# Fitting an antibody to the helices of a Bifidobacterium internalin

This site on internalin from Bifidobacterium poses a problem of mixed chemistry. Its helices expose greasy side chains close to arginines and aspartates. An antibody has to cover the nonpolar surface while offering partners to the charges it takes out of water.

The target sequence: MSPVVRQDMAAFLKRLAARAGRDGGVKPKTDFTDVTAATPHMADVQWLGGSGISQGYRNNDGSWRFEGMTRVYRQDMAAFIHRLDTHLTK

The starting antibody Fv: VH: QVQLVQSGAEVKKPGASVKVSCKASGYTLTTSFLHWVRQAPGQGLEWMGWILPKFDVPNYTQMFQGRVTMTRDTSISTAYMEVSRLRSDDTAVYYCARDNYDDGTLEAMAVWGKGTTVTVSS VL: QSALTQPPSASGSPGQSVTISCTGTSSDVGDYEYFSWYQQHPGKAPKLMIYEVSKRPSGVPDRFSGSKSGNTASLTVSGLQAEDEADYYCSSSPDFPSDVFGGGTKLTVL

Predicted structure:
Amino acid sequence: MSPVVRQDMAAFLKRLAARAGRDGGVKPKTDFTDVTAATPHMADVQWLGGSGISQGYRNNDGSWRFEGMTRVYRQDMAAFIHRLDTHLTK
Amino acid sequence: QVQLVQSGAEVKKPGASVKVSCKASGYTLTTSFLHWVRQAPGQGLEWMGWILPKFDVPNYTQMFQGRVTMTRDTSISTAYMEVSRLRSDDTAVYYCARDNYDDGTLEAMAVWGKGTTVTVSS
Amino acid sequence: QSALTQPPSASGSPGQSVTISCTGTSSDVGDYEYFSWYQQHPGKAPKLMIYEVSKRPSGVPDRFSGSKSGNTASLTVSGLQAEDEADYYCSSSPDFPSDVFGGGTKLTVL
Repeated sequence: MSPVVRQDMAAFLKRLAARAGRDGGVKPKTDFTDVTAATPHMADVQWLGGSGISQGYRNNDGSWRFEGMTRVYRQDMAAFIHRLDTHLTK
Repeated sequence: QVQLVQSGAEVKKPGASVKVSCKASGYTLTTSFLHWVRQAPGQGLEWMGWILPKFDVPNYTQMFQGRVTMTRDTSISTAYMEVSRLRSDDTAVYYCARDNYDDGTLEAMAVWGKGTTVTVSS
Repeated sequence: QSALTQPPSASGSPGQSVTISCTGTSSDVGDYEYFSWYQQHPGKAPKLMIYEVSKRPSGVPDRFSGSKSGNTASLTVSGLQAEDEADYYCSSSPDFPSDVFGGGTKLTVL
């Protein structure tokens, strides 16, 4: 089994939001410098960035990157689920 | 005080199903993972899966895929775990355990139910 | 793979220290970063002793300590007391969303 990476996290969190009926009304963040049509789960990554749950990482020039292949550990996932929960309550 | 109160002991025949309940008190069921862990007589702890009660989303180990269903009823603060097609080697104590994420930190399985003994015999 | 290996037994005399190890396999792609430890007396539910490698929940004596080196977590019980005689399990989540327990270590106080 492959480790969970940030692009997988995006897919998981989007599925949770969709299950709750609260995945609408988000303007996708389409300006991540490292996210392309070839990125697995691109739409979910863009949704997650636009939702404010995961802002990504700021580059030196002020642009943003997502780091979709960076590993997500258990405690990191718990923090994002907490942020999702907060997002869904509003 | 945070508690998990589990349903009483069950005796079942092979091929039957069992549904164990786990009632949360002293906290909101929807602020944690709820894990299910079993322990066969004389054996170690075996993690079965979890449910995220807020989202009604379970996750099972591969061993239990297709035989286990984890559900909840948030209106009565109760989670359920059901094992179908019981075999004698499903005889075990079944625990529920809370793994809180409410404050953005993960505290592991800090609160456990007392366990529900399920005996499967012919 | 996510198996956790513990020695099946450990022992020490009252007042001494004992360390119980818990090793994730080196073949796992995901390193084991977060460990927890549970104590279980016969007939009782497990009790959380250590989480996030080295943090103690409220009510756990400071003679229980945890550490990690690479894929090996260690639980150290210092100042051994008779009531420390129990089974000890480590747990980790090497490939979230899945969790795993070690096989357990029976600690005997001599």

All structures here were computer models, and the effects on binding were predicted by scoring them, with nothing measured. Numbering is sequential along each chain. Antibody residues are labelled heavy-chain or light-chain, and all others belong to the target. Each variant was made from, and compared with, the best design so far, called the baseline.

## 1. Light-chain Asp95Gln

The score was essentially unchanged, so the starting design remained the baseline. Both side chains rested against target Met1, suggesting that the negative charge mattered little here.

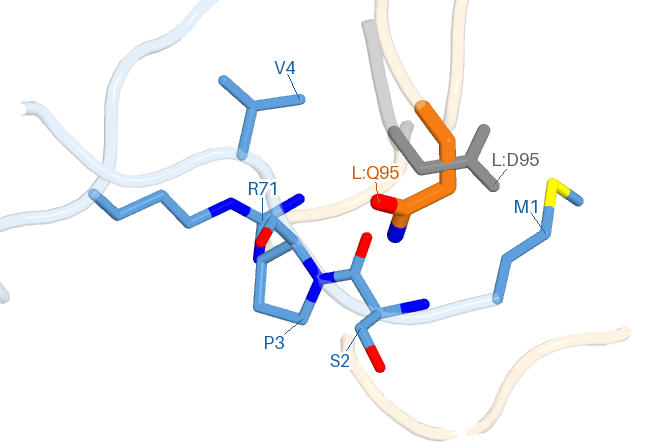
Light-chain Asp95Gln near target Met1, Pro3 and Val4, with the old side chain gray, the new one orange and target residues blue. Throughout, dashed lines are the polar contacts of just the one model drawn; the text counts only contacts that most of the models share.

## 2. Heavy-chain Phe33Gly

The modelled interface deteriorated. The phenylalanine, in CDR-H1, had lain against target Ile81, and glycine has no side chain to cover that hydrophobic spot. This is a plausible cause, although the variant could not be placed reliably on the target.

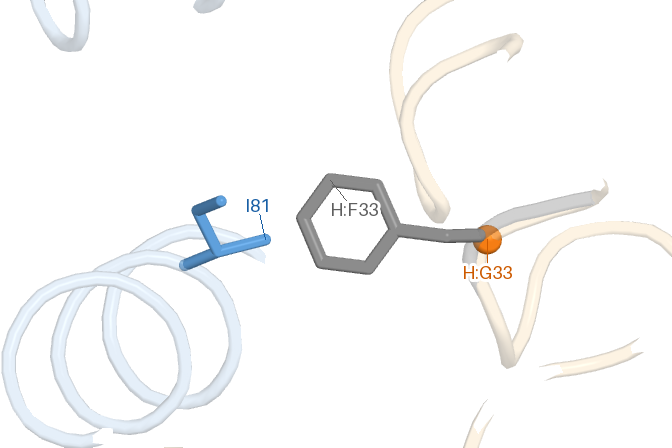
Heavy-chain Phe33Gly beside target Ile81, with the variant laid onto the baseline's pose.

## 3. Heavy-chain Phe33Asn

This variant was predicted to bind more weakly, and its binding geometry was uncertain. A small polar amide is probably a poor partner for Ile81. Together with the glycine result, that points to a need for nonpolar bulk.

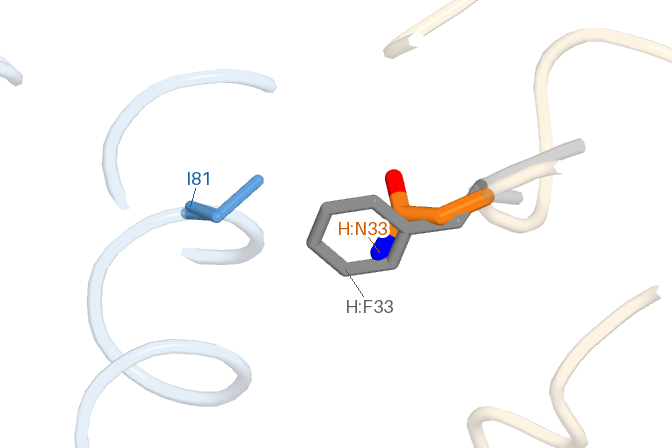
Heavy-chain Phe33Asn beside target Ile81.

## 4. Heavy-chain Tyr101Phe and light-chain Phe96Trp

The pair was inferior by the score. Heavy-chain Tyr101 had touched Ile81 and His82, with a backbone hydrogen bond to the latter, while light-chain Phe96 had met Arg74 and Met77. One change removed a hydroxyl and the other enlarged a ring, but with no dependable model and neither tested alone, the cause stayed open.

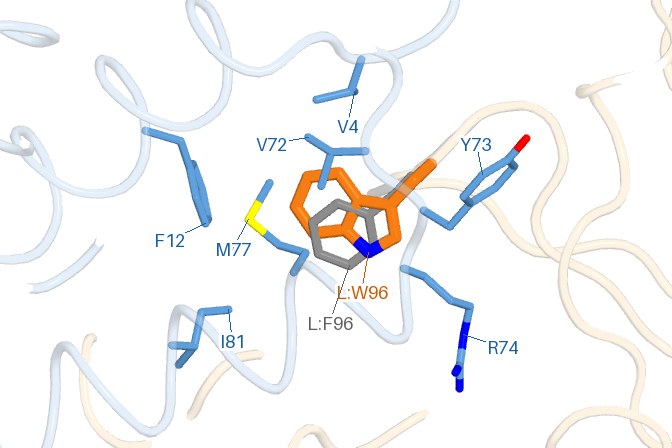
Light-chain Phe96Trp among target Val4, Phe12, Arg74 and Met77.

## 5. Light-chain Tyr34Leu and Asp99Asn

Predicted binding weakened. Light-chain Tyr34 had leaned on Tyr73 and Gln75, and light-chain Asp99 had formed a salt bridge with Arg74. No trustworthy structure emerged, but losing the ring, the charge or both could account for the decline.

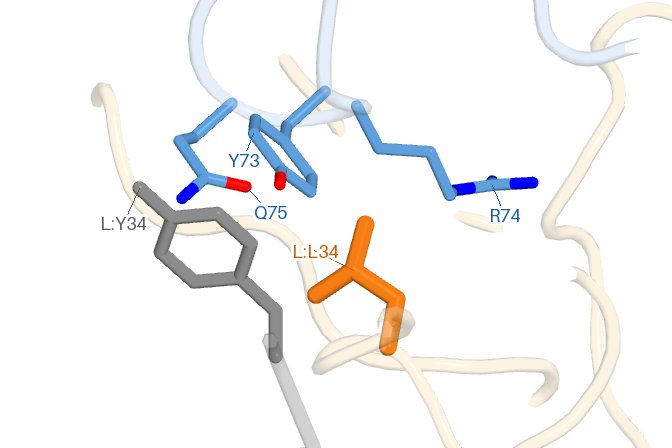
Light-chain Tyr34Leu near target Tyr73, Arg74 and Gln75.

## 6. Heavy-chain Thr31Ile

The modelled interface improved greatly, and this variant became the baseline. The CDR-H1 threonine had made no consistent target contact, whereas isoleucine packed against His82 and Asp85. Even polar residues have carbon surfaces to cover, and the larger, nonpolar side chain appears to have reached them.

Elsewhere, heavy-chain His35 gained a hydrogen bond to Arg74, heavy-chain Leu52 reached Phe12, and heavy-chain Tyr101 traded Ile81 for Ala79. The gain came despite heavy-chain Asp102 losing its backbone hydrogen bond to His82 and light-chain Phe96 leaving Arg74.

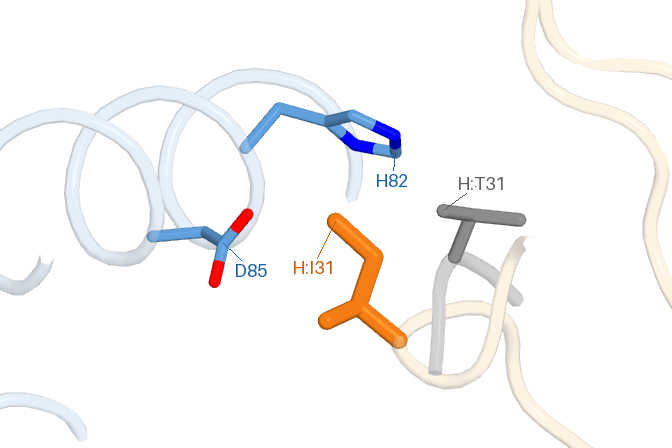
Heavy-chain Thr31Ile beside target His82 and Asp85.

## 7. Heavy-chain Phe55Trp and light-chain Tyr34His

This combination scored below the baseline. In CDR-H2, tryptophan kept the Leu16 contact and the backbone hydrogen bond to Arg19, but exchanged Leu84 and Leu88 for Ile81. In CDR-L1, histidine touched Tyr73 instead of Arg74 and added a hydrogen bond to Gln75. The new contacts may have been too little to repay the lost packing.

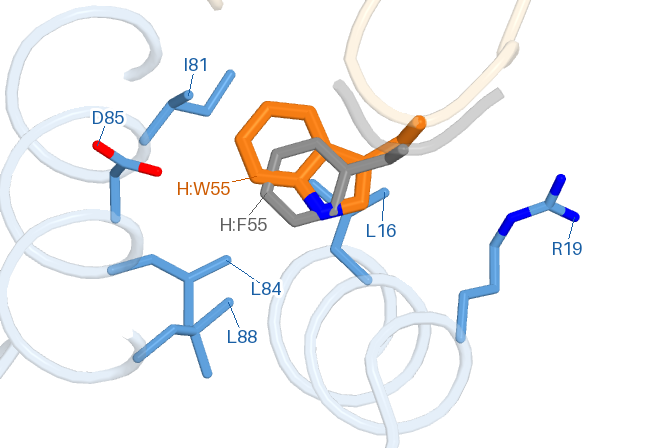
Heavy-chain Phe55Trp among target Leu16, Arg19, Ile81, Leu84 and Leu88.

## 8. Heavy-chain Ile31Glu and Ala108Leu

The variant was predicted to bind far more weakly, and it had no well-defined placement. Glutamate put a negative charge where isoleucine had met His82 and Asp85, inviting repulsion from the aspartate. Heavy-chain Ala108 had only grazed Arg74, and a bulkier leucine might also have crowded that spot.

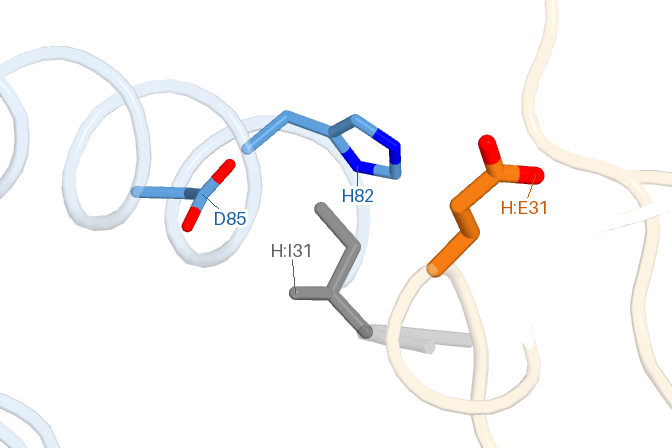
Heavy-chain Ile31Glu near target His82 and Asp85, with the variant laid onto the baseline's pose.

## 9. Heavy-chain Ile31Asn

The modelled interface deteriorated sharply. Asparagine lost His82 and only brushed Asp85, while heavy-chain Tyr101 slipped from Ala78 and Ala79 back to Ile81. Since asparagine is uncharged, avoiding repulsion was evidently not enough: this position seems to reward nonpolar packing.

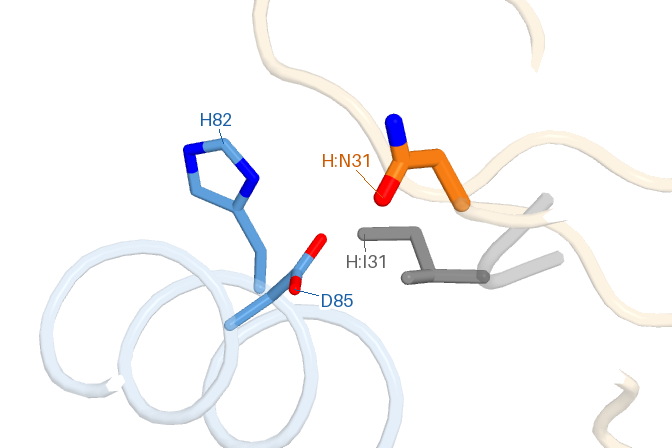
Heavy-chain Ile31Asn near target His82 and Asp85.

## 10. Heavy-chain Trp50Met and Tyr101Leu

By the score, this variant was far inferior. The tryptophan had contacted Phe12, and the CDR-H3 tyrosine had covered Ala78, Ala79 and His82. Both replacements were hydrophobic, so the broad, rigid shape of at least one ring may matter, though the model was too uncertain to show how.

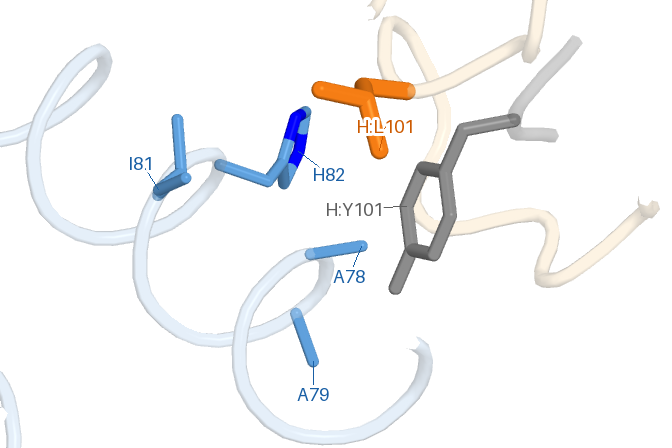
Heavy-chain Tyr101Leu near target Ala78, Ala79, Ile81 and His82.

## 11. Heavy-chain Ile31Pro and light-chain Pro97Leu

Tighter binding was predicted, and both changes entered the baseline. Proline, also nonpolar, preserved the packing on His82 and Asp85. In CDR-L3, leucine reached Val4 from a position that had lacked a stable contact. Heavy-chain Phe55 also picked up Ile81, and heavy-chain His35 and light-chain Phe96 settled against Arg74. Wider packing probably helped, but the credit cannot be divided between the changes.

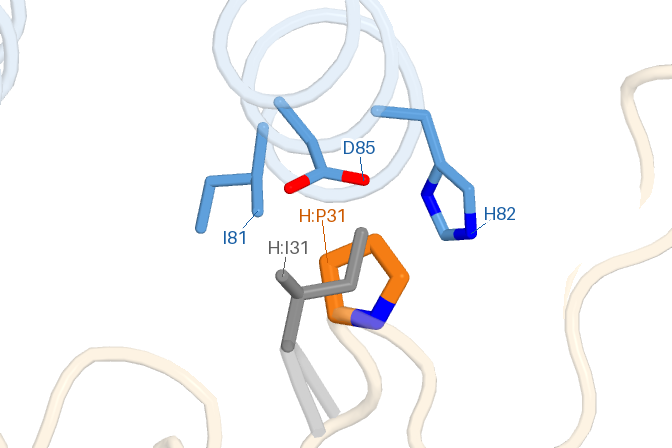
Heavy-chain Ile31Pro beside target Ile81, His82 and Asp85.

## 12. Light-chain Ser93Tyr and Phe96Trp

The modelled interface improved, so both changes were carried forward. Serine had scarcely reached Tyr73 and Arg74, whereas tyrosine lay against Arg74 and Gln75 and hydrogen-bonded to the latter. Tryptophan retained phenylalanine's packing on Val4, Phe12, Arg74 and Met77 and extended it to Asp8, Met9 and Val72, though a backbone hydrogen bond with Val72 disappeared. Nearby, light-chain Asp31 gained a salt bridge to Arg71.

The larger side chains seem to have filled available space. The same tryptophan had appeared in the inferior variant 4, with a different partner and baseline, a reminder that a losing pair does not rule out each member.

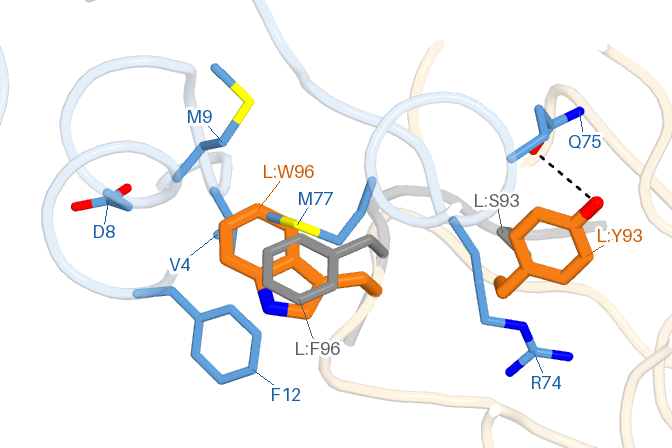
Light-chain Ser93Tyr and Phe96Trp among target Val4, Asp8, Met9, Phe12, Arg74, Gln75 and Met77.

## 13. Heavy-chain His35Gly and light-chain Tyr93Ala

Predicted binding became much weaker. Alanine gave up the tyrosine's close packing and its hydrogen bond to Gln75, while glycine removed the histidine's faint contact with Arg74. Heavy-chain Trp50 also lost Phe12, and heavy-chain Leu106 lost Arg74. Despite some new contacts elsewhere, shrinking both side chains probably loosened the fit around that arginine.

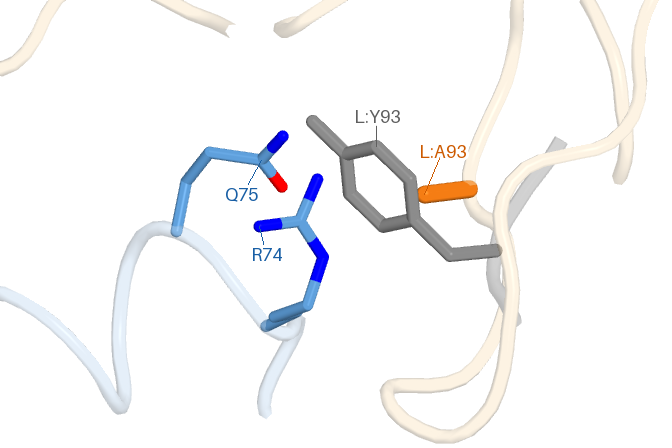
Light-chain Tyr93Ala beside target Arg74 and Gln75.

## 14. Heavy-chain Thr30Lys and Leu52Arg

A large deterioration in the modelled interface followed. Heavy-chain Thr30 had no persistent target contact, but heavy-chain Leu52 had nestled against Phe12, Leu16 and Ile81. Putting a charge into that greasy patch is the likelier problem, although the changes were not separated and the complex could not be modelled with confidence.

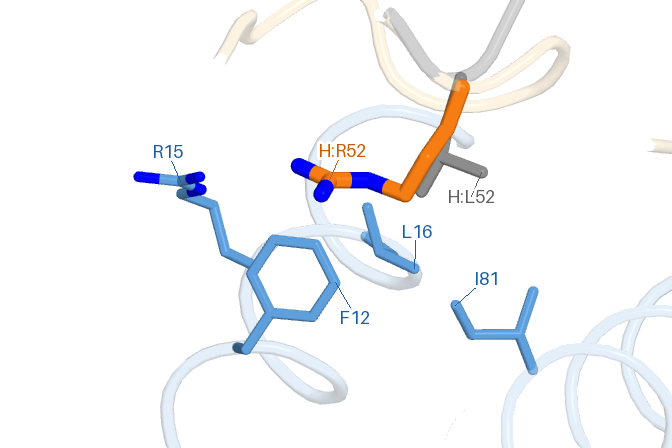
Heavy-chain Leu52Arg near target Phe12, Arg15, Leu16 and Ile81, with the variant laid onto the baseline's pose.

## 15. Light-chain Tyr93Trp and Asp95Thr

The baseline remained superior by the score. Tryptophan still touched Arg74 but lost both the packing and the hydrogen bond with Gln75. Threonine contacted Pro3 where aspartate had met Val4, and light-chain Pro94 lost its backbone hydrogen bond to Arg71. Tyrosine's shape and hydroxyl may suit Gln75 better than a larger ring, though either change could have disturbed the loop.

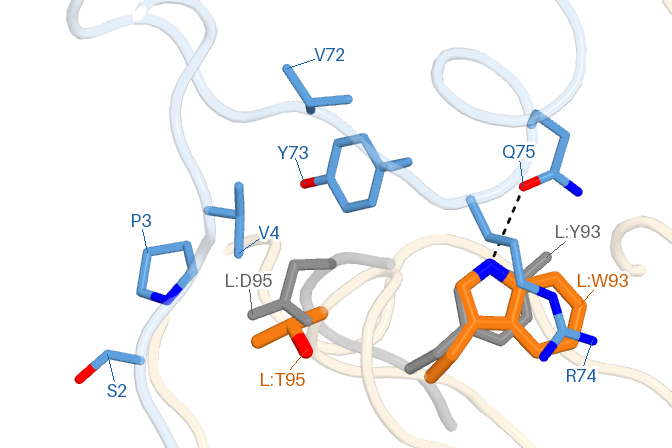
Light-chain Tyr93Trp and Asp95Thr near target Pro3, Val4, Arg74 and Gln75.

## 16. Heavy-chain His35Glu and light-chain Glu33Leu

This variant was predicted to bind more weakly. The new glutamate turned a marginal contact with Arg74 into a salt bridge, and leucine kept the contact with Tyr73. However, light-chain Tyr93 and light-chain Gly30 lost their hydrogen bonds to Gln75 and Tyr73, respectively, and heavy-chain Leu52 left Leu16. Arg74 already had acidic partners, so another may have added too little to offset these losses.

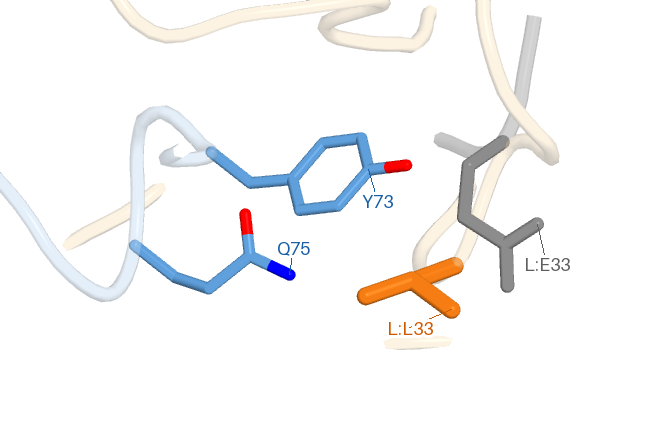
Light-chain Glu33Leu near target Tyr73 and Gln75.

## What this target wants from a binder

The best design was variant 12, which scored far above the start and had a confidently modelled interface. Relative to the start, it carried heavy-chain Thr31Pro and light-chain Ser93Tyr, Phe96Trp and Pro97Leu.

Its sequence: VH: QVQLVQSGAEVKKPGASVKVSCKASGYTLTPSFLHWVRQAPGQGLEWMGWILPKFDVPNYTQMFQGRVTMTRDTSISTAYMEVSRLRSDDTAVYYCARDNYDDGTLEAMAVWGKGTTVTVSS VL: QSALTQPPSASGSPGQSVTISCTGTSSDVGDYEYFSWYQQHPGKAPKLMIYEVSKRPSGVPDRFSGSKSGNTASLTVSGLQAEDEADYYCSSYPDWLSDVFGGGTKLTVL

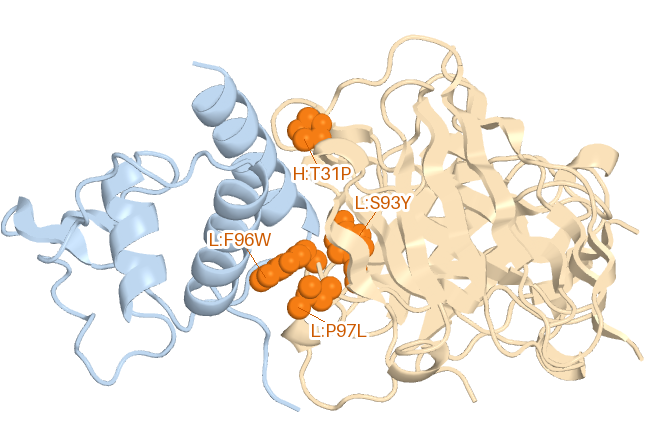
The final complex, with the target pale blue, the antibody pale orange and side chains that differ from the start as orange spheres.

The predictions favor hydrophobic cover over target Phe12, Leu16 and Ile81, supplied by heavy-chain Phe33, Trp50, Leu52 and Phe55. They also favor a nonpolar side chain, isoleucine or proline, at heavy-chain position 31 against target His82 and Asp85, with heavy-chain Tyr101 covering the adjoining stretch of helix.

In the light chain, the favored combination is Tyr93 for packing and hydrogen bonding at target Gln75, Trp96 for broad contact around target Phe12 and Met77, and Leu97 against target Val4.

The best model also pairs the site's charges: Arg74 with Asp99 of both antibody chains, Arg71 with light-chain Asp28 and Asp31, Arg19 with heavy-chain Asp56, and Asp85 with heavy-chain Lys54.

The clearest things to avoid are polar side chains at heavy-chain position 31 and small or polar ones at heavy-chain position 33. With less certainty, because these changes came in pairs, the predictions also discourage putting charge into the hydrophobic patch, trimming the contacting aromatic rings, and adding a salt bridge at the expense of existing packing and hydrogen bonds.